# Side-chain swaps in a minibinder against gluconate 2-dehydrogenase subunit 3-like protein

The target is gluconate 2-dehydrogenase subunit 3-like protein, from Actinomycetota.

Target sequence: MTTSDPNVTLTDHERDICGARADVLIPNAAGMPAATQMDVHTVWIERALGARPDLAGRFRASLAEAVDEPPAEAIETLHKNSPELFDAFSLLVAGAYLMNPEVRALIGYPGQENRPVANDEVDTYIHLLEPVVERGPVYRPTV

Starting binder: SEEEEDEEKLEKQAVKNAKPNAKFLKEYLKDEFGDEEPSEEDLEEGAKIVAKIVMHFLKADSKLLRKLGRAIAKDFGIEIPEKYLKDDD

The two are predicted to dock like this:
């Protein structure tokens, strides 16, 4: 393990802060899952850090600021008082979110946008064994 | 429909920036490209995904999500319509 990339590995504490703040930026809302629901803080954030080592220092510095504030307030404090740290944090969180193929599928990557059932699939079930779409008339009034 | 036109504008800009951002796209969308080098078409499709995400966040009710969308756009070199540059509470 001598070829480590220690700059892209978060401690458990940093990971917890990252997750809580990432969910403020990307909550479960507007048809999209929250950042932590997509494993941003556990799987994808370190890959994003590896892709943007130029942002890693500022990203980690952002996690050290405002640690005693609730996550939503901490994010606003960063944005107002430390915009370079906010930019690094938000870009890496967004990048990590984008790296998850489930996120891209939910956004409607071109292959999925061609399916007429996209509106029903937003019900958070998935794709494979849902013949309910073929029985869409079931939701019609029982006339 | 105005939002659909705005999204198309962002997609066109993102496509123009696909080559300059190829490193960014390759790393962030690695699972879309697999192990092969992405073609120019792959990069353009990836850029459209970024634009859709930007537009999704710019339309959000949350001020923080709108700021996130603007940050992604800035990093990707996408000019945002002026109506999305103001934070309305």
């Amino acid at each position: 393990m001598t070829t480590s990339d220690p700059n892209v590995t978060l401690t458990d504490h940093e990971r917890d802060i990252c997750g809580a703040r990432a969910d403020v930026l990307i909550p479960n809302a507007a048809g999209m899952p929250a950042a932590t629901q997509m494993d941003v803080h556990t799987v994808w954030i370190e890959r994003a850090l590896g892709a943007r080592p130029d942002l890693a220092g500022r990203f980690r510095a952002s996690l050290a600021e405002a640690v005693d504030e609730p996550p939503a307030e901490a994010i606003e404090t960063l944005h107002k008082n430390s915009p370079e740290l906010f930019d690094a944090f938000s870009l890496l969180v967004a990048g990590a979110y984008l790296m998850n193929p489930e996120v891209r599928a939910l956004i409607g990557y071109p292959g999925q946008e061609n399916r007429p059932v996209a509106n029903d699939e937003v019900d958070t079930y998935i794709h494979l064994l849902e013949p309910v779409v073929e029985r869409g008339p079931v939701y019609r009034p029982t006339v | 429909s105005e939002e659909e036109e705005d999204e198309e504008k962002l997609e066109k800009q993102a496509v123009k920036n696909a080559k300059p951002n190829a490193k960014f796209l390759k790393e962030y969308l690695k699972d879309e490209f697999g192990d092969e080098e992405p073609s120019e078409e792959d990069l353009e499709e990836g850029a459209k995904i970024v634009a859709k995400i930007v537009m999704h966040f710019l339309k959000a009710d949350s001020k923080l999500l709108r700021k996130l969308g603007r940050a992604i756009a800035k990093d990707f070199g996408i000019e945002i319509p002026e109506k999305y540059l103001k934070d309305d509470d």

Every structure and outcome here comes from prediction rather than measurement.

1. The first round swaps binder glutamate 32 to lysine and leucine 68 to arginine. Glu32 salt-bridges target Arg104, while Leu68 rests on target Ile26, Ser90 and Ala94. With both in place, the binder is predicted to underperform the parent, meaning the best design so far. No reliable pose emerges. Repulsion from Arg104 or a buried charge at 68 could be responsible.

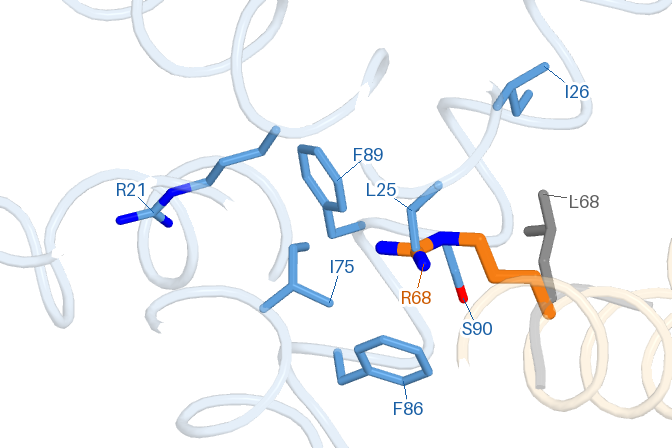
Leucine 68 to arginine, overlaid on the parent's pose, with the old side chain gray, the new one orange and target residues, including Ile26 and Ser90, blue. Throughout, dashed lines are the polar contacts of just the one model drawn; some don't hold up in repeat predictions, and the text doesn't count them.

2. This variant carries lysine 30 to arginine in helix 2, where the lysine grazes target Arg47. It roughly matches the parent in predicted binding. The pose shifts and the arginine finds no lasting partner, suggesting that this position contributes little.

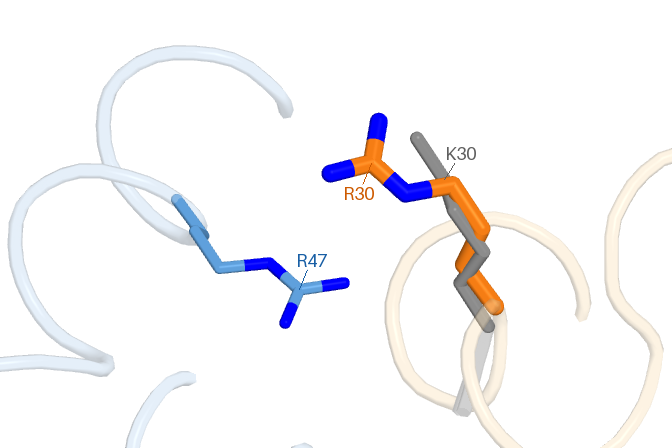
Lysine 30 to arginine near target Arg47, with the parent overlaid on the new pose.

3. Consider tyrosine 28 to asparagine with isoleucine 49 to aspartate. Tyr28 covers target Ala51, Arg52, Gly95, Leu98 and Met99, and Ile49 meets target Arg104 and Tyr109. Predicted affinity is lowered. The binder cannot be placed with confidence, plausibly because short polar groups replace nonpolar packing, though either swap might dominate.

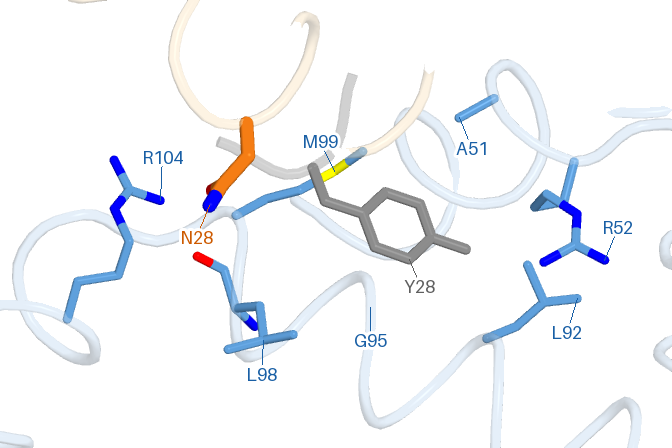
Tyrosine 28 to asparagine, overlaid on the parent's pose near target Leu98 and Met99.

4. Isoleucine 72 to aspartate changes a helix 4 residue lying against target Ala94. With this swap, the binder is expected to underperform the parent. It has no dependable pose, probably because a carboxylate must shed water here and an alanine offers nothing in return.

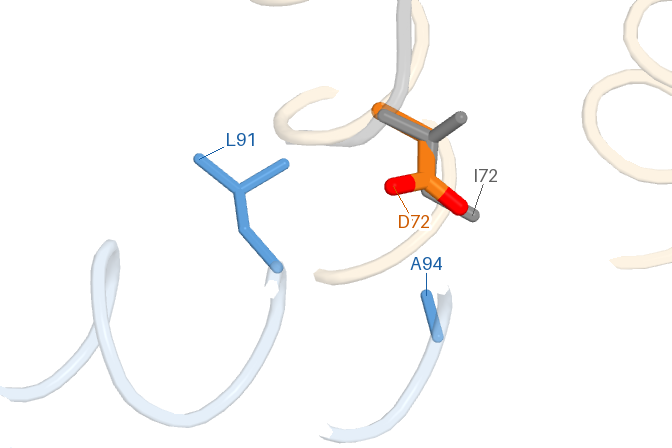
Isoleucine 72 to aspartate, overlaid on the parent's pose beside target Leu91 and Ala94.

5. Here the binder carries lysine 67 to aspartate, replacing a residue that leans on and hydrogen-bonds to target His79. Modelled binding is about level with the parent's. Asp67 only brushes the histidine, so that hydrogen bond seems dispensable.

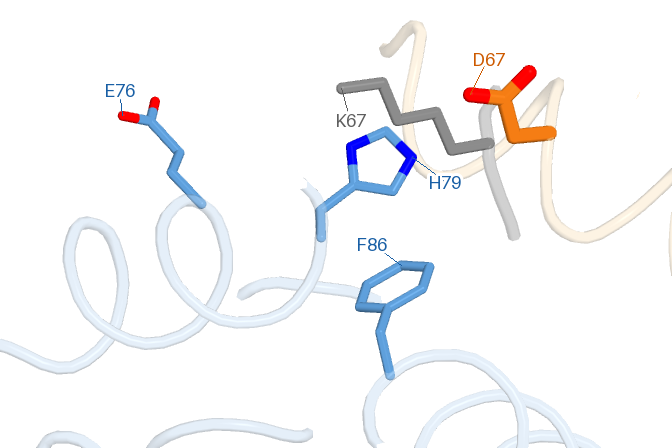
Lysine 67 to aspartate, with target Glu76, His79 and Phe86.

6. Take glutamate 32 to aspartate, at the salt bridge to target Arg104, with leucine 64 to phenylalanine, against target Ile75. Computed affinity is essentially unchanged. Asp32 keeps the bridge but loses its packing, Phe64 spreads over target Val24, Leu25, Ile75 and Glu76, and binder Lys63 pairs with that glutamate. Gains and losses may cancel.

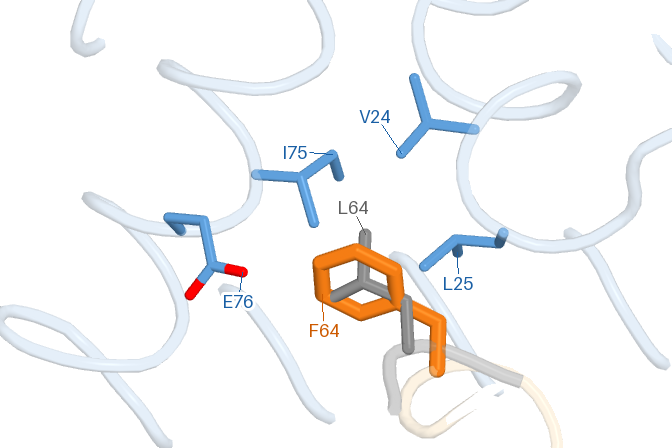
Leucine 64 to phenylalanine, with target Val24, Leu25, Ile75 and Glu76.

7. This round swaps leucine 65 to valine and aspartate 75 to tyrosine. Leu65 touches target Leu25, Ile26 and Pro27, while Asp75 salt-bridges target Arg52 and meets Leu91. With both in place, the binder is predicted to match the parent. Val65 reaches only Pro27, and Tyr75 lies against Arg52 and Leu91, perhaps making up in packing for the lost bridge.

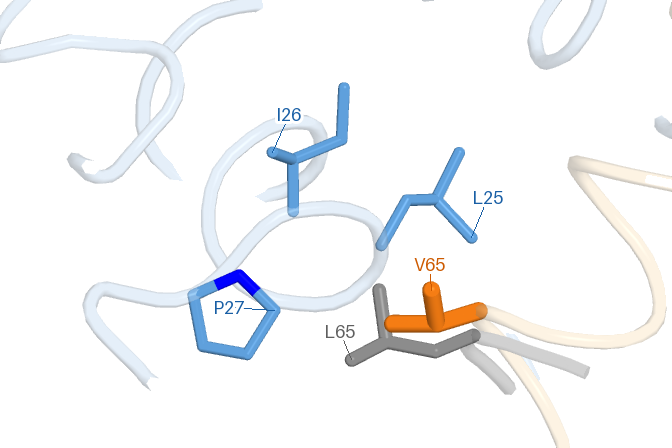
Leucine 65 to valine, with target Leu25, Ile26 and Pro27.

8. This binder carries glutamate 32 to leucine alone, replacing the acid that contacts target Arg104 and Tyr109. It keeps pace with the parent in modelled binding. Leu32 hardly reaches Arg104, but binder Asp31 takes over the salt bridge, which likely cushions the loss.

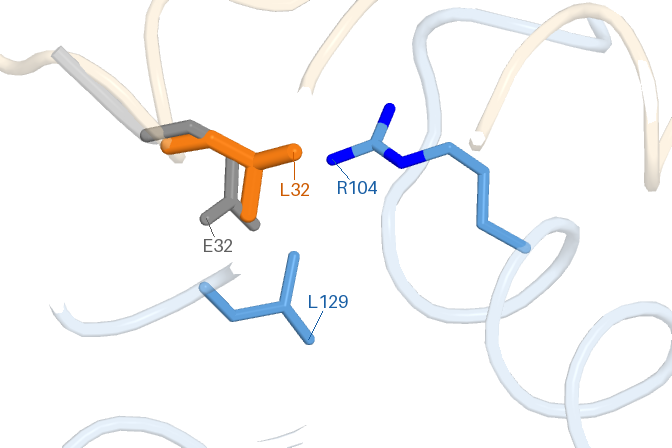
Glutamate 32 to leucine near target Arg104 and Leu129, with the parent overlaid on the new pose.

9. Consider glutamate 45 to isoleucine with leucine 68 to valine. Glu45 has no stable target partner, whereas Leu68 touches target Ile26, Ser90 and Ala94. Predicted affinity is neither clearly raised nor lowered. Ile45 also stays unengaged, and Val68 meets target Leu25 and Ser90, so a smaller side chain apparently suffices at 68.

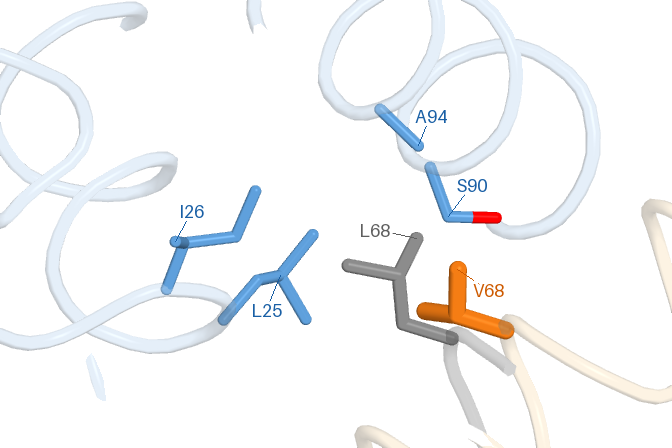
Leucine 68 to valine, with target Leu25, Ile26, Ser90 and Ala94.

10. Glutamate 32 to isoleucine, at the bridge to target Arg104, comes with lysine 74 to isoleucine, where there is no persistent target contact. With these swaps, the binder is expected to underperform the parent. No trustworthy pose results. Since leucine is tolerated at 32, losing the acid is not explanation enough, and the contacts leave the cause open.

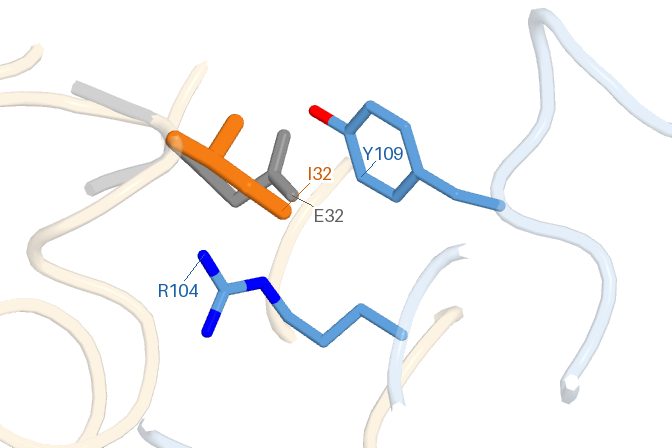
Glutamate 32 to isoleucine, overlaid on the parent's pose beside target Arg104 and Tyr109.

11. Here we have leucine 65 to phenylalanine, at the contact with target Leu25, Ile26 and Pro27. The variant about equals the parent in computed binding. The ring touches the same residues, suggesting that this nonpolar patch accepts extra bulk without rewarding it.

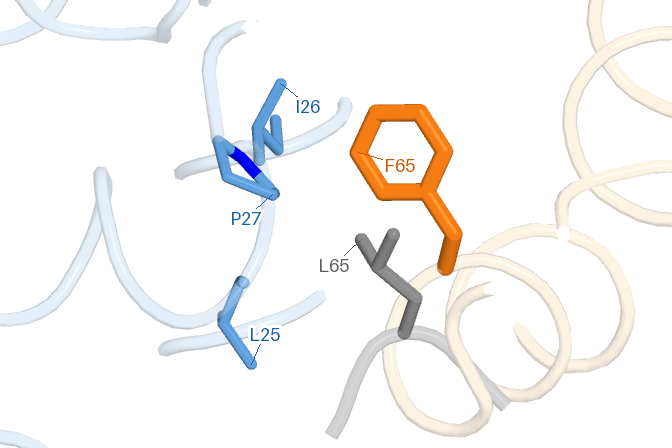
Leucine 65 to phenylalanine, with target Leu25, Ile26 and Pro27.

12. Take tyrosine 28 to isoleucine, removing the ring from target Ala51, Arg52, Gly95, Leu98 and Met99. Predicted affinity stays about the same. Ile28 keeps Leu98 and Met99 and adds a backbone hydrogen bond with target Arg104, which may offset its smaller footprint.

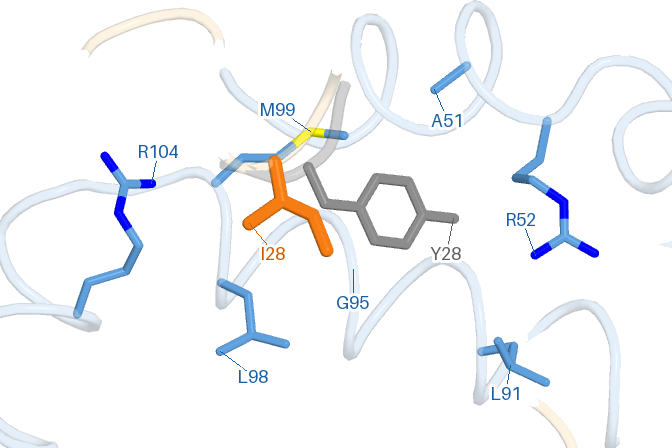
Tyrosine 28 to isoleucine, with target Leu98, Met99 and Arg104.

13. Tyrosine 28 to leucine replaces the same ring on the same target patch. With leucine in place, the binder is predicted to outperform the parent, and it succeeds the starting design in that role. Leu28 makes the contacts that isoleucine does but also packs against target Arg104, while binder Lys23 and Phe24 gain target Ala51 and Met99, respectively. Leucine's shape and greater helix propensity may seat helix 2 better.

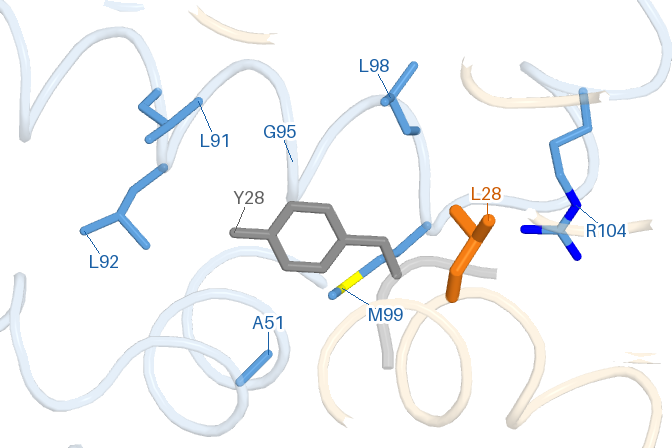
Tyrosine 28 to leucine, with target Ala51, Leu98, Met99 and Arg104.

14. This variant carries leucine 68 to threonine and isoleucine 72 to leucine, one turn apart on helix 4. Both old residues touch target Ala94, and Leu68 also meets target Ile26 and Ser90. It far outperforms the parent in predicted binding, and both swaps are kept. Thr68 retains Ser90, binder Leu72 and Ala71 settle on target Leu91, and binder Ile53 reaches target Tyr97. The helix may fit more closely, but neither swap can be credited alone.

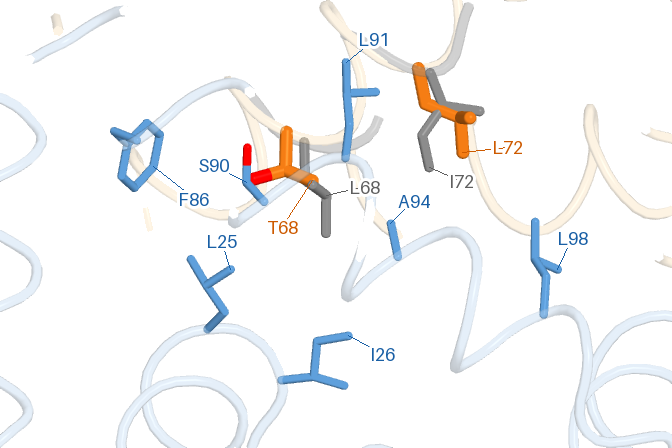
Leucine 68 to threonine and isoleucine 72 to leucine, with target Ile26, Ser90, Leu91 and Ala94.

15. Consider leucine 28 to aspartate, where the leucine contacts target Leu98, Met99 and Arg104. Computed affinity hardly moves, so the parent keeps leucine. Asp28 holds Met99 and salt-bridges Arg104, while binder Phe24 gains target Ala48, Arg52 and Leu92. These interactions probably compensate for the lost packing.

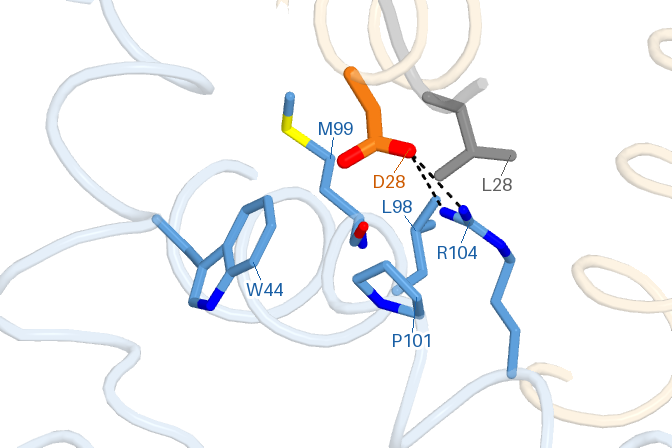
Leucine 28 to aspartate, with target Leu98, Met99 and Arg104.

16. Isoleucine 53 to glycine removes a helix 3 side chain that rests on target Tyr97, Leu98 and Ile107. With glycine in place, the binder is predicted to outperform the parent, and the swap is carried forward. Gly53 merely skims Leu98 and Ile107, but binder Glu27 now salt-bridges target Arg47 and touches Met99, and binder Leu64 meets target Leu25. Removing bulk may let the neighboring helices settle onto the target.

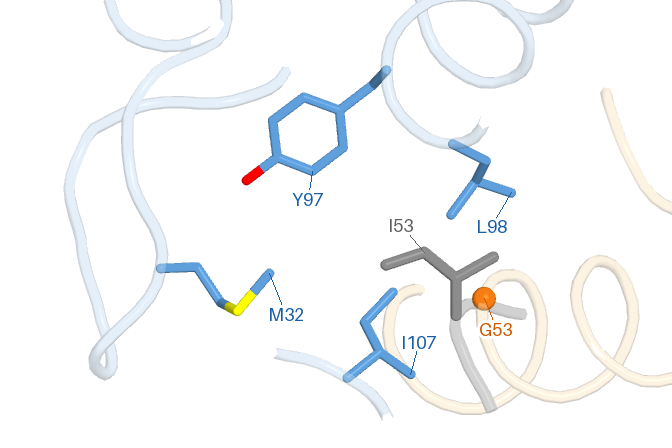
Isoleucine 53 to glycine, with target Tyr97, Leu98 and Ile107.

17. Here the binder carries leucine 28 to asparagine, where the leucine touches target Met99 and Arg104 and makes a backbone hydrogen bond with the latter. It falls far below the parent in modelled binding, so leucine stays. Asn28 keeps only Met99, and binder Glu27 loses its bonds to target Arg47. Asparagine presumably has neither leucine's nonpolar surface nor aspartate's charge with which to hold Arg104.

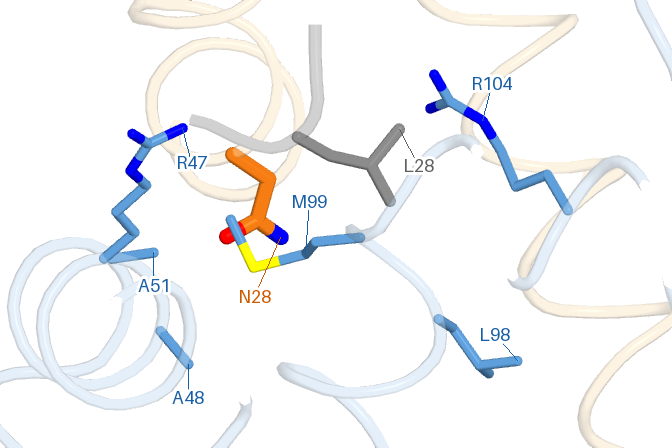
Leucine 28 to asparagine, with target Arg47, Met99 and Arg104.

The best design is that of round 16, combining tyrosine 28 to leucine, isoleucine 53 to glycine, leucine 68 to threonine and isoleucine 72 to leucine. It has a confidently modelled interface and is predicted to bind far better than the start.

Final binder: SEEEEDEEKLEKQAVKNAKPNAKFLKELLKDEFGDEEPSEEDLEEGAKIVAKGVMHFLKADSKLLRKTGRALAKDFGIEIPEKYLKDDD

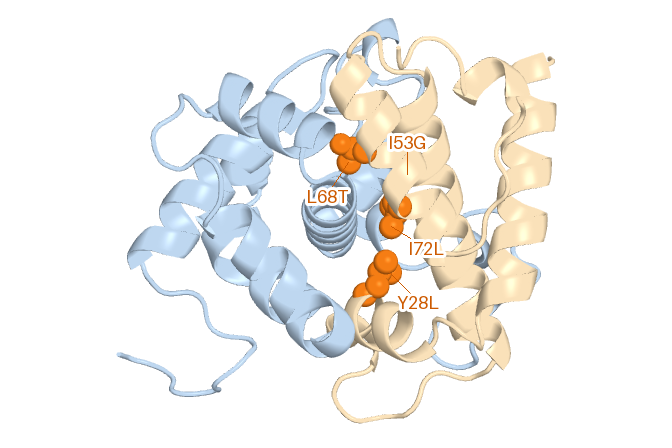
The final complex, with the target pale blue, the binder pale orange and side chains that differ from the start as orange spheres.

On binder helix 2, the predictions favor leucine at 28, against target Met99 and Arg104, with aspartate a comparable alternative in the background tried. Nearby acids complement the target's arginines: binder Glu27 and Asp31 pair with Arg47, and binder Glu32 with Arg104, although that last acid is replaceable in the starting design. On helix 3 they favor glycine over isoleucine at 53, with binder Phe57 covering target Ala94 and Tyr97.

On helix 4 they favor Thr68 and Leu72 together, facing target Ser90 and Ala94. Binder positions 64 and 65 accept nonpolar side chains of differing size near target Leu25, with no evident gain from extra bulk. The clearest thing to avoid is asparagine at 28, followed by aspartate at 72. Lysine 32 with arginine 68, isoleucines at both 32 and 74, and aspartate 49 with asparagine 28 are also disfavored, though that evidence applies only to the pairs.